User: The target is polyketide cyclase from Nocardioides.

Target sequence: MDVPFPVSSEAAFDYLVDPVHRPEWQSSLRRVEDVDGEPRVGQTWTDVTVPGLRPAMETTVLERPRRWSERGTWRGVAATLTLTFADAPGGCTVHADFAITGRGPLGPALRLLTVASRPAVRADLRRAAEILGKR

Starting minibinder: DEELKEIFLEFLDEDKSASPEEKEEIYSRFSKKFAEKVVELDGSNFSEEEVDEMIEIFHDLLALFAAIYPKLAEEEEEEEEQ

Structure prediction before any mutation:
Amino acid sequence: MDVPFPVSSEAAFDYLVDPVHRPEWQSSLRRVEDVDGEPRVGQTWTDVTVPGLRPAMETTVLERPRRWSERGTWRGVAATLTLTFADAPGGCTVHADFAITGRGPLGPALRLLTVASRPAVRADLRRAAEILGKR
Amino acid sequence: DEELKEIFLEFLDEDKSASPEEKEEIYSRFSKKFAEKVVELDGSNFSEEEVDEMIEIFHDLLALFAAIYPKLAEEEEEEEEQ
């Protein structure tokens, strides 16, 4: 899914990949904790979600300003988000790939929930675009 | 799976109408429904402990969706109006 941003790929990348800013735009988060250093492959932090889930988060890809990926885990379930950035008139386009995965028998239910999550991912990225457009 | 989708849509419908006091019962009931359907679709025998773990996973996921669902409906309404 694609979301237009009114800023350069570099500006959008730097804002979106830093876990310190994540609670400003991701609706499911109350806060992040235990942020390990600066954005880099292998950076870790803990998400603290609204209902109290605490996925262990890690940045797995960081290719500034074009591609970034993270993986969160809890109870043997994983969520992955990959963002790719393309220059576009007036700023950039951010493409998001999101998936929830887990052990084999969970697969069908997790695929359903992955599809059900897509509107939330889009809305969160639109929120980020709005924040950056006001700057 | 069509039956998993029907279970999920039913959950969203009940959660939308639920008072805060009703939410935990809804999450418990539907997490069990999801786990039972997963066991049925897989066809394997699972221990009681394995099924309980699935129920806990789905309880967490359903609680997360319930927390974001009202915002999601608001965003979709604004988008359609524009």

All structures and binding effects here are computed predictions, not laboratory measurements.

For the first round, identify the predicted impact of the binder replacements E53D/A67Y on binding strength.

Expert: Predicted binding strength increases, and this becomes the working design. E53 has no steady contact, whereas D53 forms salt bridges with target R75 and R103. Farther along the binder's third helix, Y67 keeps alanine's contact with target V50 and also reaches S28. Binder Y69 gains a hydrogen bond to the target's A116 backbone, while binder D60 loses its salt bridge to R75. Either replacement could account for the gain.

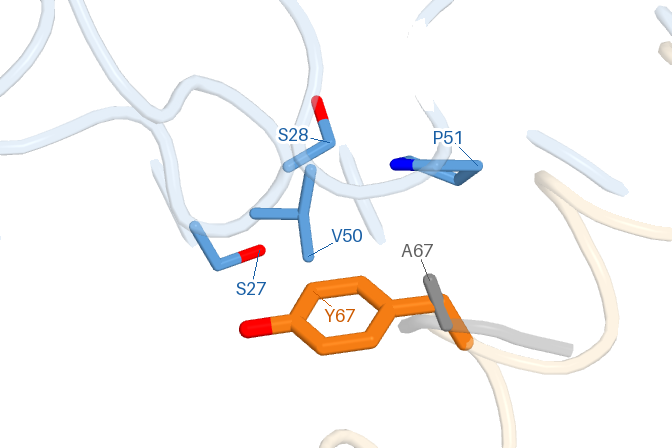
A67Y is shown with the old side chain gray, the new one orange, and target S27, S28, V50 and P51 blue. These views use one predicted model apiece and draw its polar contacts as dashes; the discussion ignores those that don't recur across predictions.

User: Is the D60F/L64E/L72I variant predicted to bind less well than the working design?

Expert: Yes, less well in the model. F60 and I72 keep their predecessors' contacts, and E64 adds a hydrogen bond to target T49, but binder Y69 loses its hold on target A116. Burying a charge against target P51 may cost more than the new bond repays.

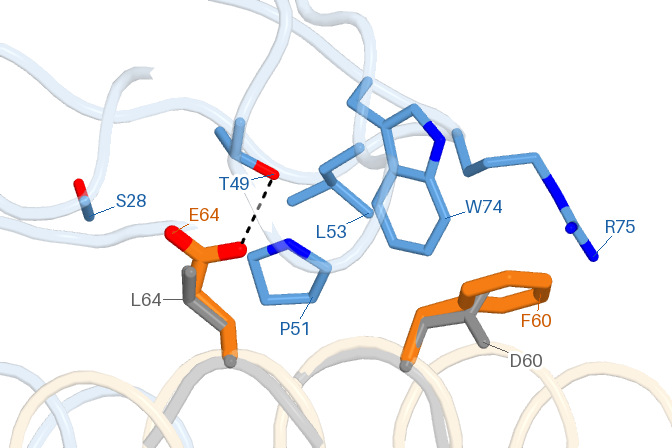
L64E and D60F are shown with target S28, T49, P51, L53, W74 and R75.

User: My colleague expects F30Y/V38I/F65H to bind more poorly than the working design. Is that so?

Expert: Yes, predicted binding is far weaker. In the second helix, position 30 stays off the interface and I38 still meets target P105. H65 hydrogen-bonds to target S117 and the L113 backbone, yet this smaller, more polar ring may suit the nonpolar L113 and A116 side chains less than phenylalanine does.

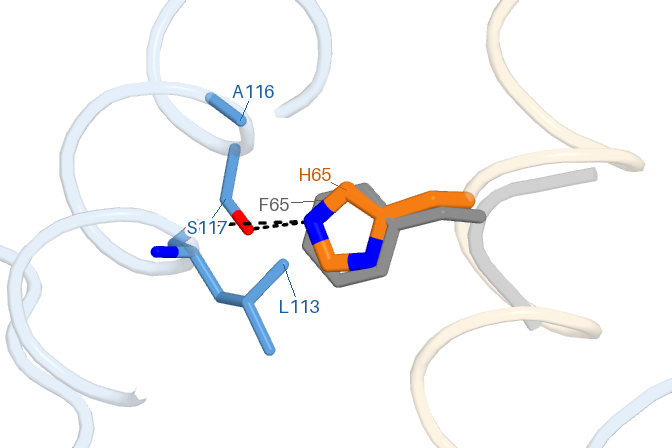
F65H appears beside target L113, A116 and S117.

User: Does F8I/F58Y/Y69F/L72F improve predicted binding, or is it a liability?

Expert: It is a large predicted liability. In the first helix, F8 covers target L112, L113 and A116, while I8 only grazes L112. F69 lacks the hydroxyl that bonds to the A116 backbone, and F72 loses target A120. These losses probably outweigh Y58's new hydrogen bond to the target's P105 backbone.

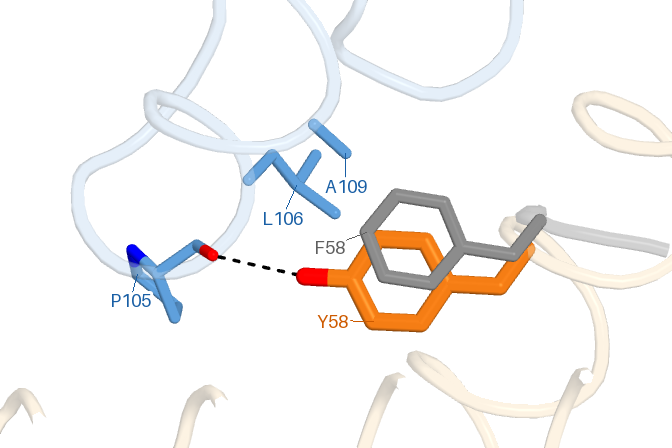
F58Y is drawn with target P105, L106 and A109.

User: What is the predicted impact of F34I/D42E/E56K/I57L?

Expert: Computed binding strength falls sharply. E42 keeps target P105 and L57 adds target V77, but I34 loses phenylalanine's packing against target L112. K56 turns a salt bridge with target R75 into a pairing of like charges, a plausible penalty. Binder D53 also loses its salt bridges, although binder E50 and D60 form others.

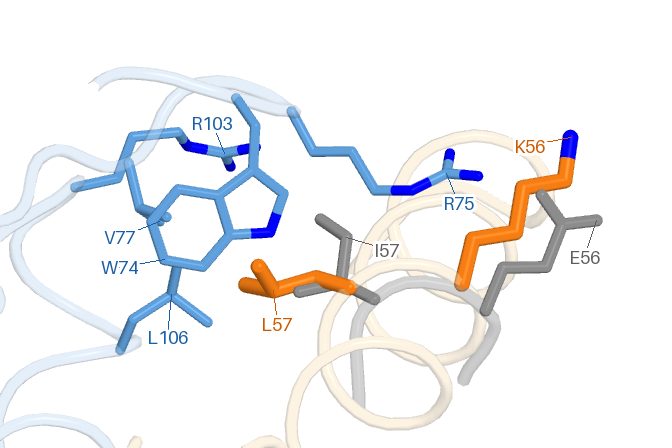
I57L and E56K are shown with target W74, R75, V77, R103 and L106.

User: Does E56S/I57M/F65Y bind less well than the working design in the model?

Expert: No, it is predicted to bind better, and the replacements are carried forward. S56 trades the salt bridge to target R75 for a hydrogen bond, and binder D60 regains its own bridge. Flexible M57 extends beyond target W74 and R75 to V77 and L106. Y65 keeps a large ring against target L113 and A116 while hydrogen-bonding to S117 and the L113 backbone. The credit cannot be divided among them.

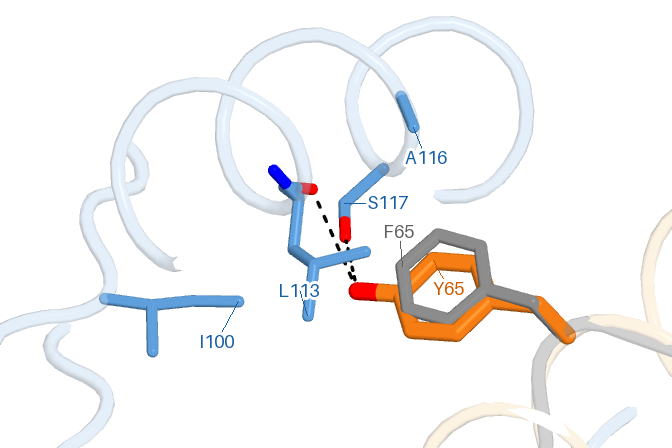
F65Y appears with target I100, L113, A116 and S117.

User: Is my colleague right to expect poorer binding from H59T/Y65P?

Expert: Yes, it is predicted to be much poorer. Position 59 has no steady contact either way, but P65 loses all of tyrosine's packing and hydrogen bonds. Proline also lacks a backbone amide hydrogen and may disturb the third helix.

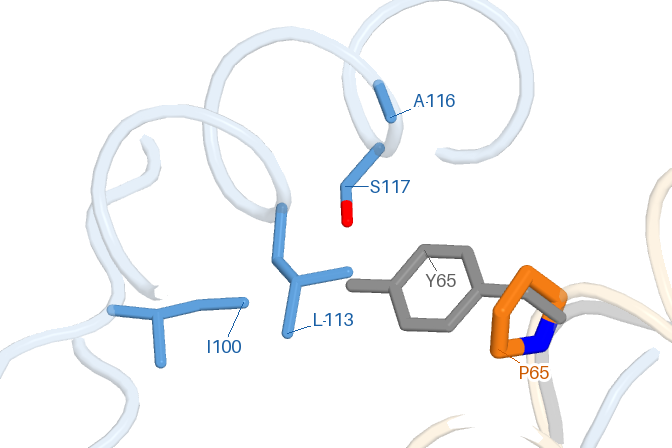
Y65P is shown with target I100, L113, A116 and S117.

User: Is L4K/M57I/Y65I a predicted improvement or a liability?

Expert: It is a severe liability in the model. L4 rests on target P108 and A109, which K4 merely brushes. I57 gives up target V77 and L106, and I65 retains only a faint touch on target S117. Thinner nonpolar packing across these sites is the likely cause.

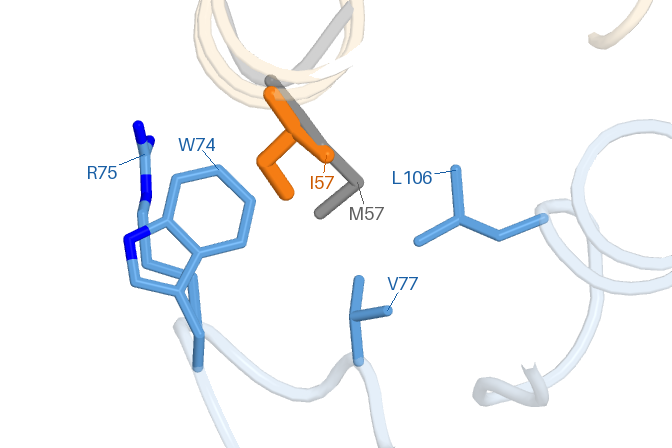
M57I is drawn beside target W74, R75, V77 and L106.

User: Identify the expected impact of F46Y/L61F.

Expert: Predicted binding strength decreases. Loop residue 46 still meets target P105, and F61 adds target V77 and L110 to leucine's contacts with W74 and L113. The contacts do not explain the decline, though the bulkier ring might fit awkwardly.

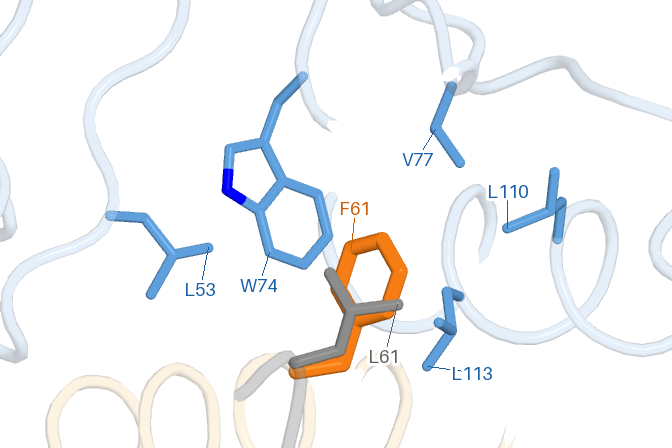
L61F appears among target L53, W74, V77, L110 and L113.

User: Is L64V/Y67V expected to bind less well than the working design?

Expert: No, about as well in the prediction, so the working design stays. V64 keeps target P51 and adds L53, while V67 keeps target V50 and exchanges S28 for P51. Smaller nonpolar side chains seem adequate against these target loops.

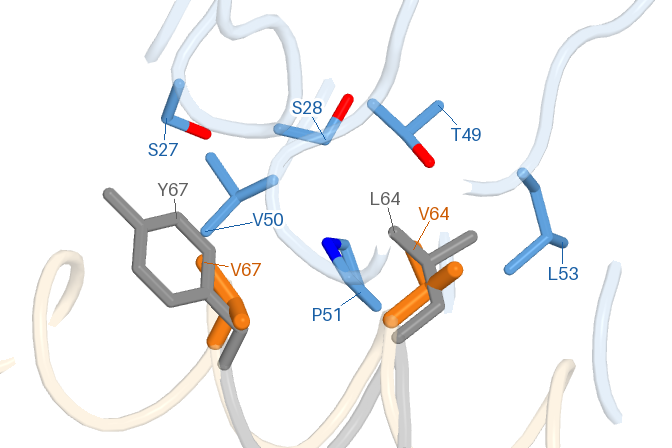
Y67V and L64V are shown with target S27, S28, T49, V50, P51 and L53.

User: A colleague thinks Y67Q/E75N weakens binding. Does the prediction agree?

Expert: Yes, modelled binding is weaker. N75 sits more firmly against target A123 than glutamate does, but Q67 loses target S28 and keeps only V50. The valine variant also loses S28 without a net penalty, so glutamine's polarity may matter more than that contact.

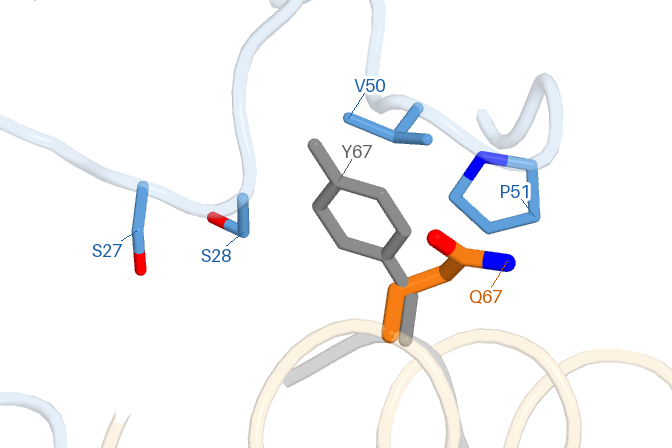
Y67Q is drawn with target S27, S28, V50 and P51.

User: Does L9Y/F30Y/K37E/E48K help or hinder predicted binding?

Expert: It improves predicted binding and becomes the working design. None of the old side chains holds steady contact with the target, and among the new ones only Y9 grazes target A116. The contacts do not explain the gain. The result does suggest that F30Y is not the main problem in the round containing F65H.

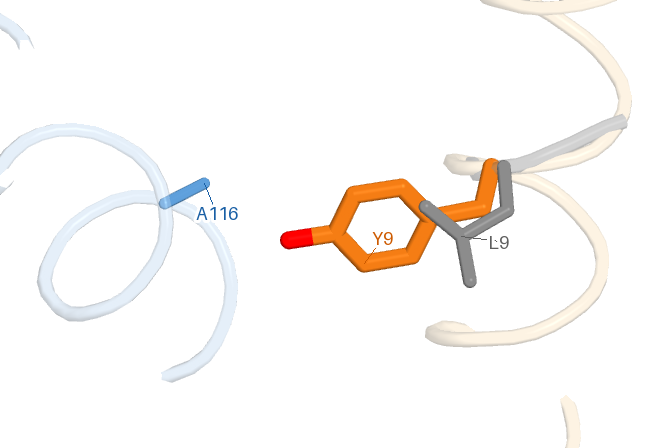
L9Y appears beside target A116.

User: What impact is D60F/Y67Q/E79N predicted to have?

Expert: Predicted binding strength drops steeply. F60 still lies against target L53 and W74 but cannot form aspartate's salt bridge with R75. Q67 again loses target S28, and N79 loses a marginal contact with target R126. The drop exceeds that of the earlier Y67Q round, which points toward D60F without isolating it.

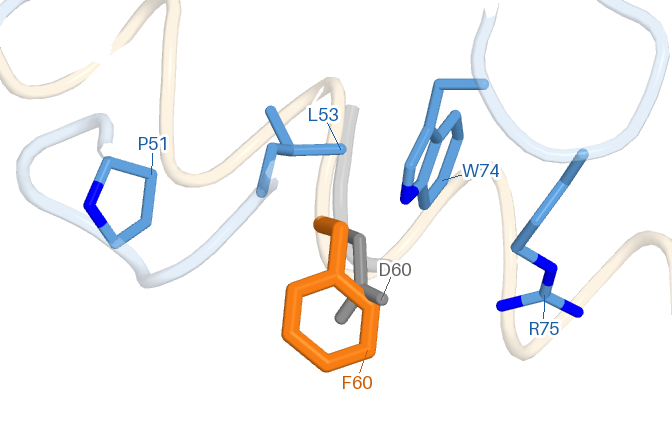
D60F is shown with target P51, L53, W74 and R75.

User: Does the model have F11M/Y65F/E75K binding less well than the working design?

Expert: No, predicted binding is comparable, and the replacements are not kept. Position 11 stays off the interface, and K75 only skims target A123 and D124. F65 loses tyrosine's hydrogen bonds but preserves the packing against target L113, A116 and S117, suggesting that the ring matters more than the hydroxyl.

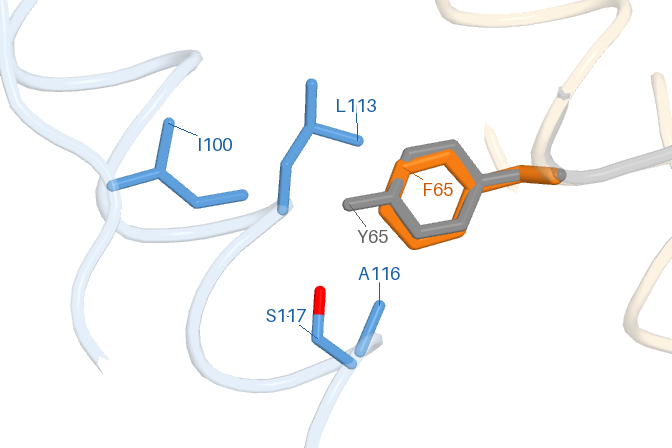
Y65F is drawn with target I100, L113, A116 and S117.

User: Is L41M/D53E/M57I/Y67P predicted to bind more poorly, as my colleague thinks?

Expert: Yes, far more poorly in the model. M41 keeps target P108, but E53 loses aspartate's salt bridge and backbone hydrogen bond with target R75, despite carrying the same charge. I57 loses target L106. P67 leaves target S28 and V50 and may distort the helix. Any of these could contribute.

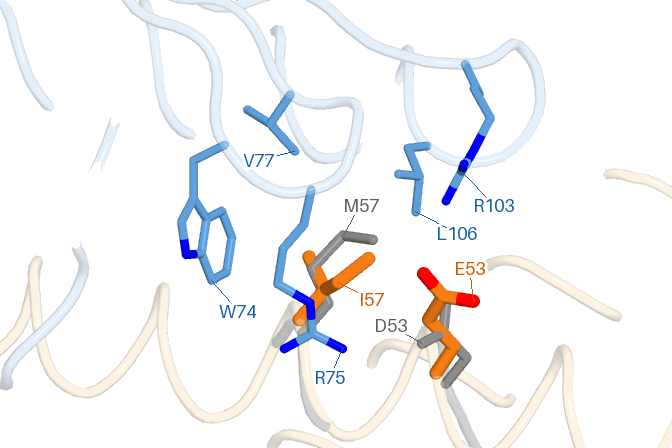
M57I and D53E appear with target W74, R75, V77, R103 and L106.

User: Is D42N/F58Y/D60P a computed improvement or a liability?

Expert: It is a major predicted liability. N42 loosens the contact with target P105, while Y58 keeps phenylalanine's contacts with target L106 and A109. P60 still meets target L53 and W74 but loses the R75 salt bridge, and binder D53 loses its backbone hydrogen bond to that arginine. Helix strain and weaker pairing with R75 are plausible causes.

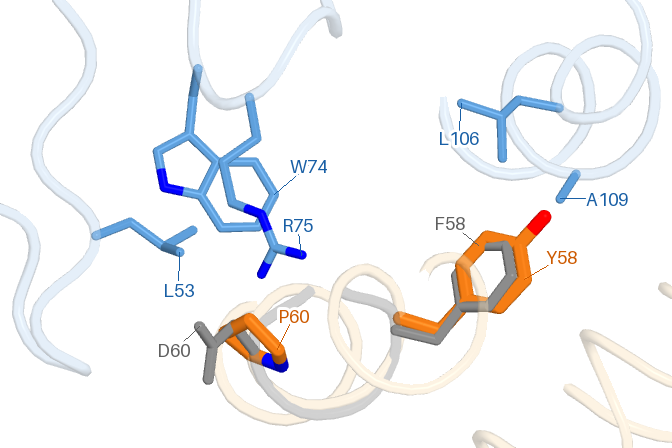
D60P and F58Y are shown with target L53, W74, R75, L106 and A109.

User: Identify the predicted impact of Y65P/I68Q/E78A.

Expert: Predicted binding strength decreases. The binder shifts on the target, so P65 meets target S28 and V50, while binder Y67 takes over the packing and backbone hydrogen bond at target L113. Q68 loses isoleucine's contact with S28, and position 78 remains uninvolved. The rearrangement may partly compensate for the missing ring at 65.

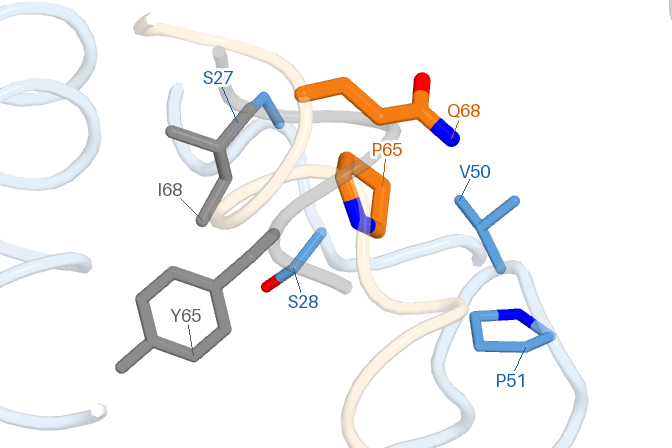
Y65P and I68Q are shown with target S27, S28, V50 and P51, the old binder laid onto the new pose.

User: Which design is best overall, and what does this target want from a binder?

Expert: The best predicted design is: DEELKEIFYEFLDEDKSASPEEKEEIYSRYSKKFAEEVVELDGSNFSKEEVDDMISMFHDLLALYAYIYPKLAEEEEEEEEQ

It carries E53D/A67Y, E56S/I57M/F65Y and L9Y/F30Y/K37E/E48K. Its predicted binding is far better than the starting design's, and its interface is modelled with confidence.

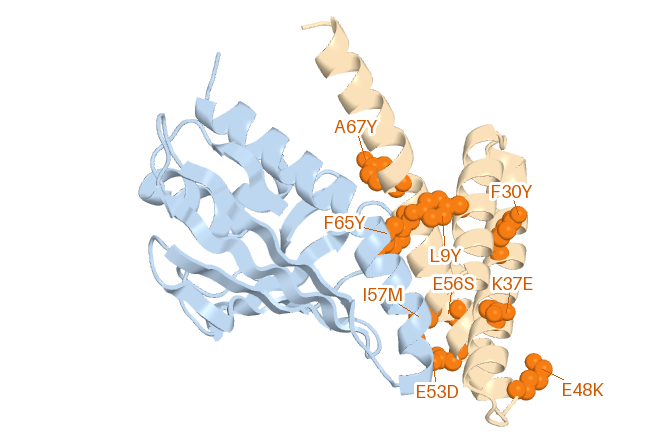
The whole final complex shows the target pale blue, the binder pale orange, and side chains that differ from the start as orange spheres.

Because replacements come in groups, preferences at single positions are inferences. The predictions favor broad nonpolar coverage of the target's helical stretch from P105 to A120, supplied by binder L4, F8, F34, F58, L61 and L72. Binder position 65 does best with tyrosine or phenylalanine, and 69 with a tyrosine that bonds to the target backbone.

Around target W74 and R75, they favor short acidic side chains at binder 53 and 60, with serine at 56 and methionine at 57. Near target V50 and P51 there is more freedom, with leucine or valine at binder 64 and tyrosine or valine at 67.

They disfavor proline in the third helix, smaller side chains in place of the rings at 8, 34 and 65, positive charge at 56, charges at 4 or 64, and glutamine at 67. Extra contacts alone are no guarantee, as variants with tyrosine at 58 or phenylalanine at 61 show. Overall, the predictions favor preserving the nonpolar packing while offering acidic partners to target R75.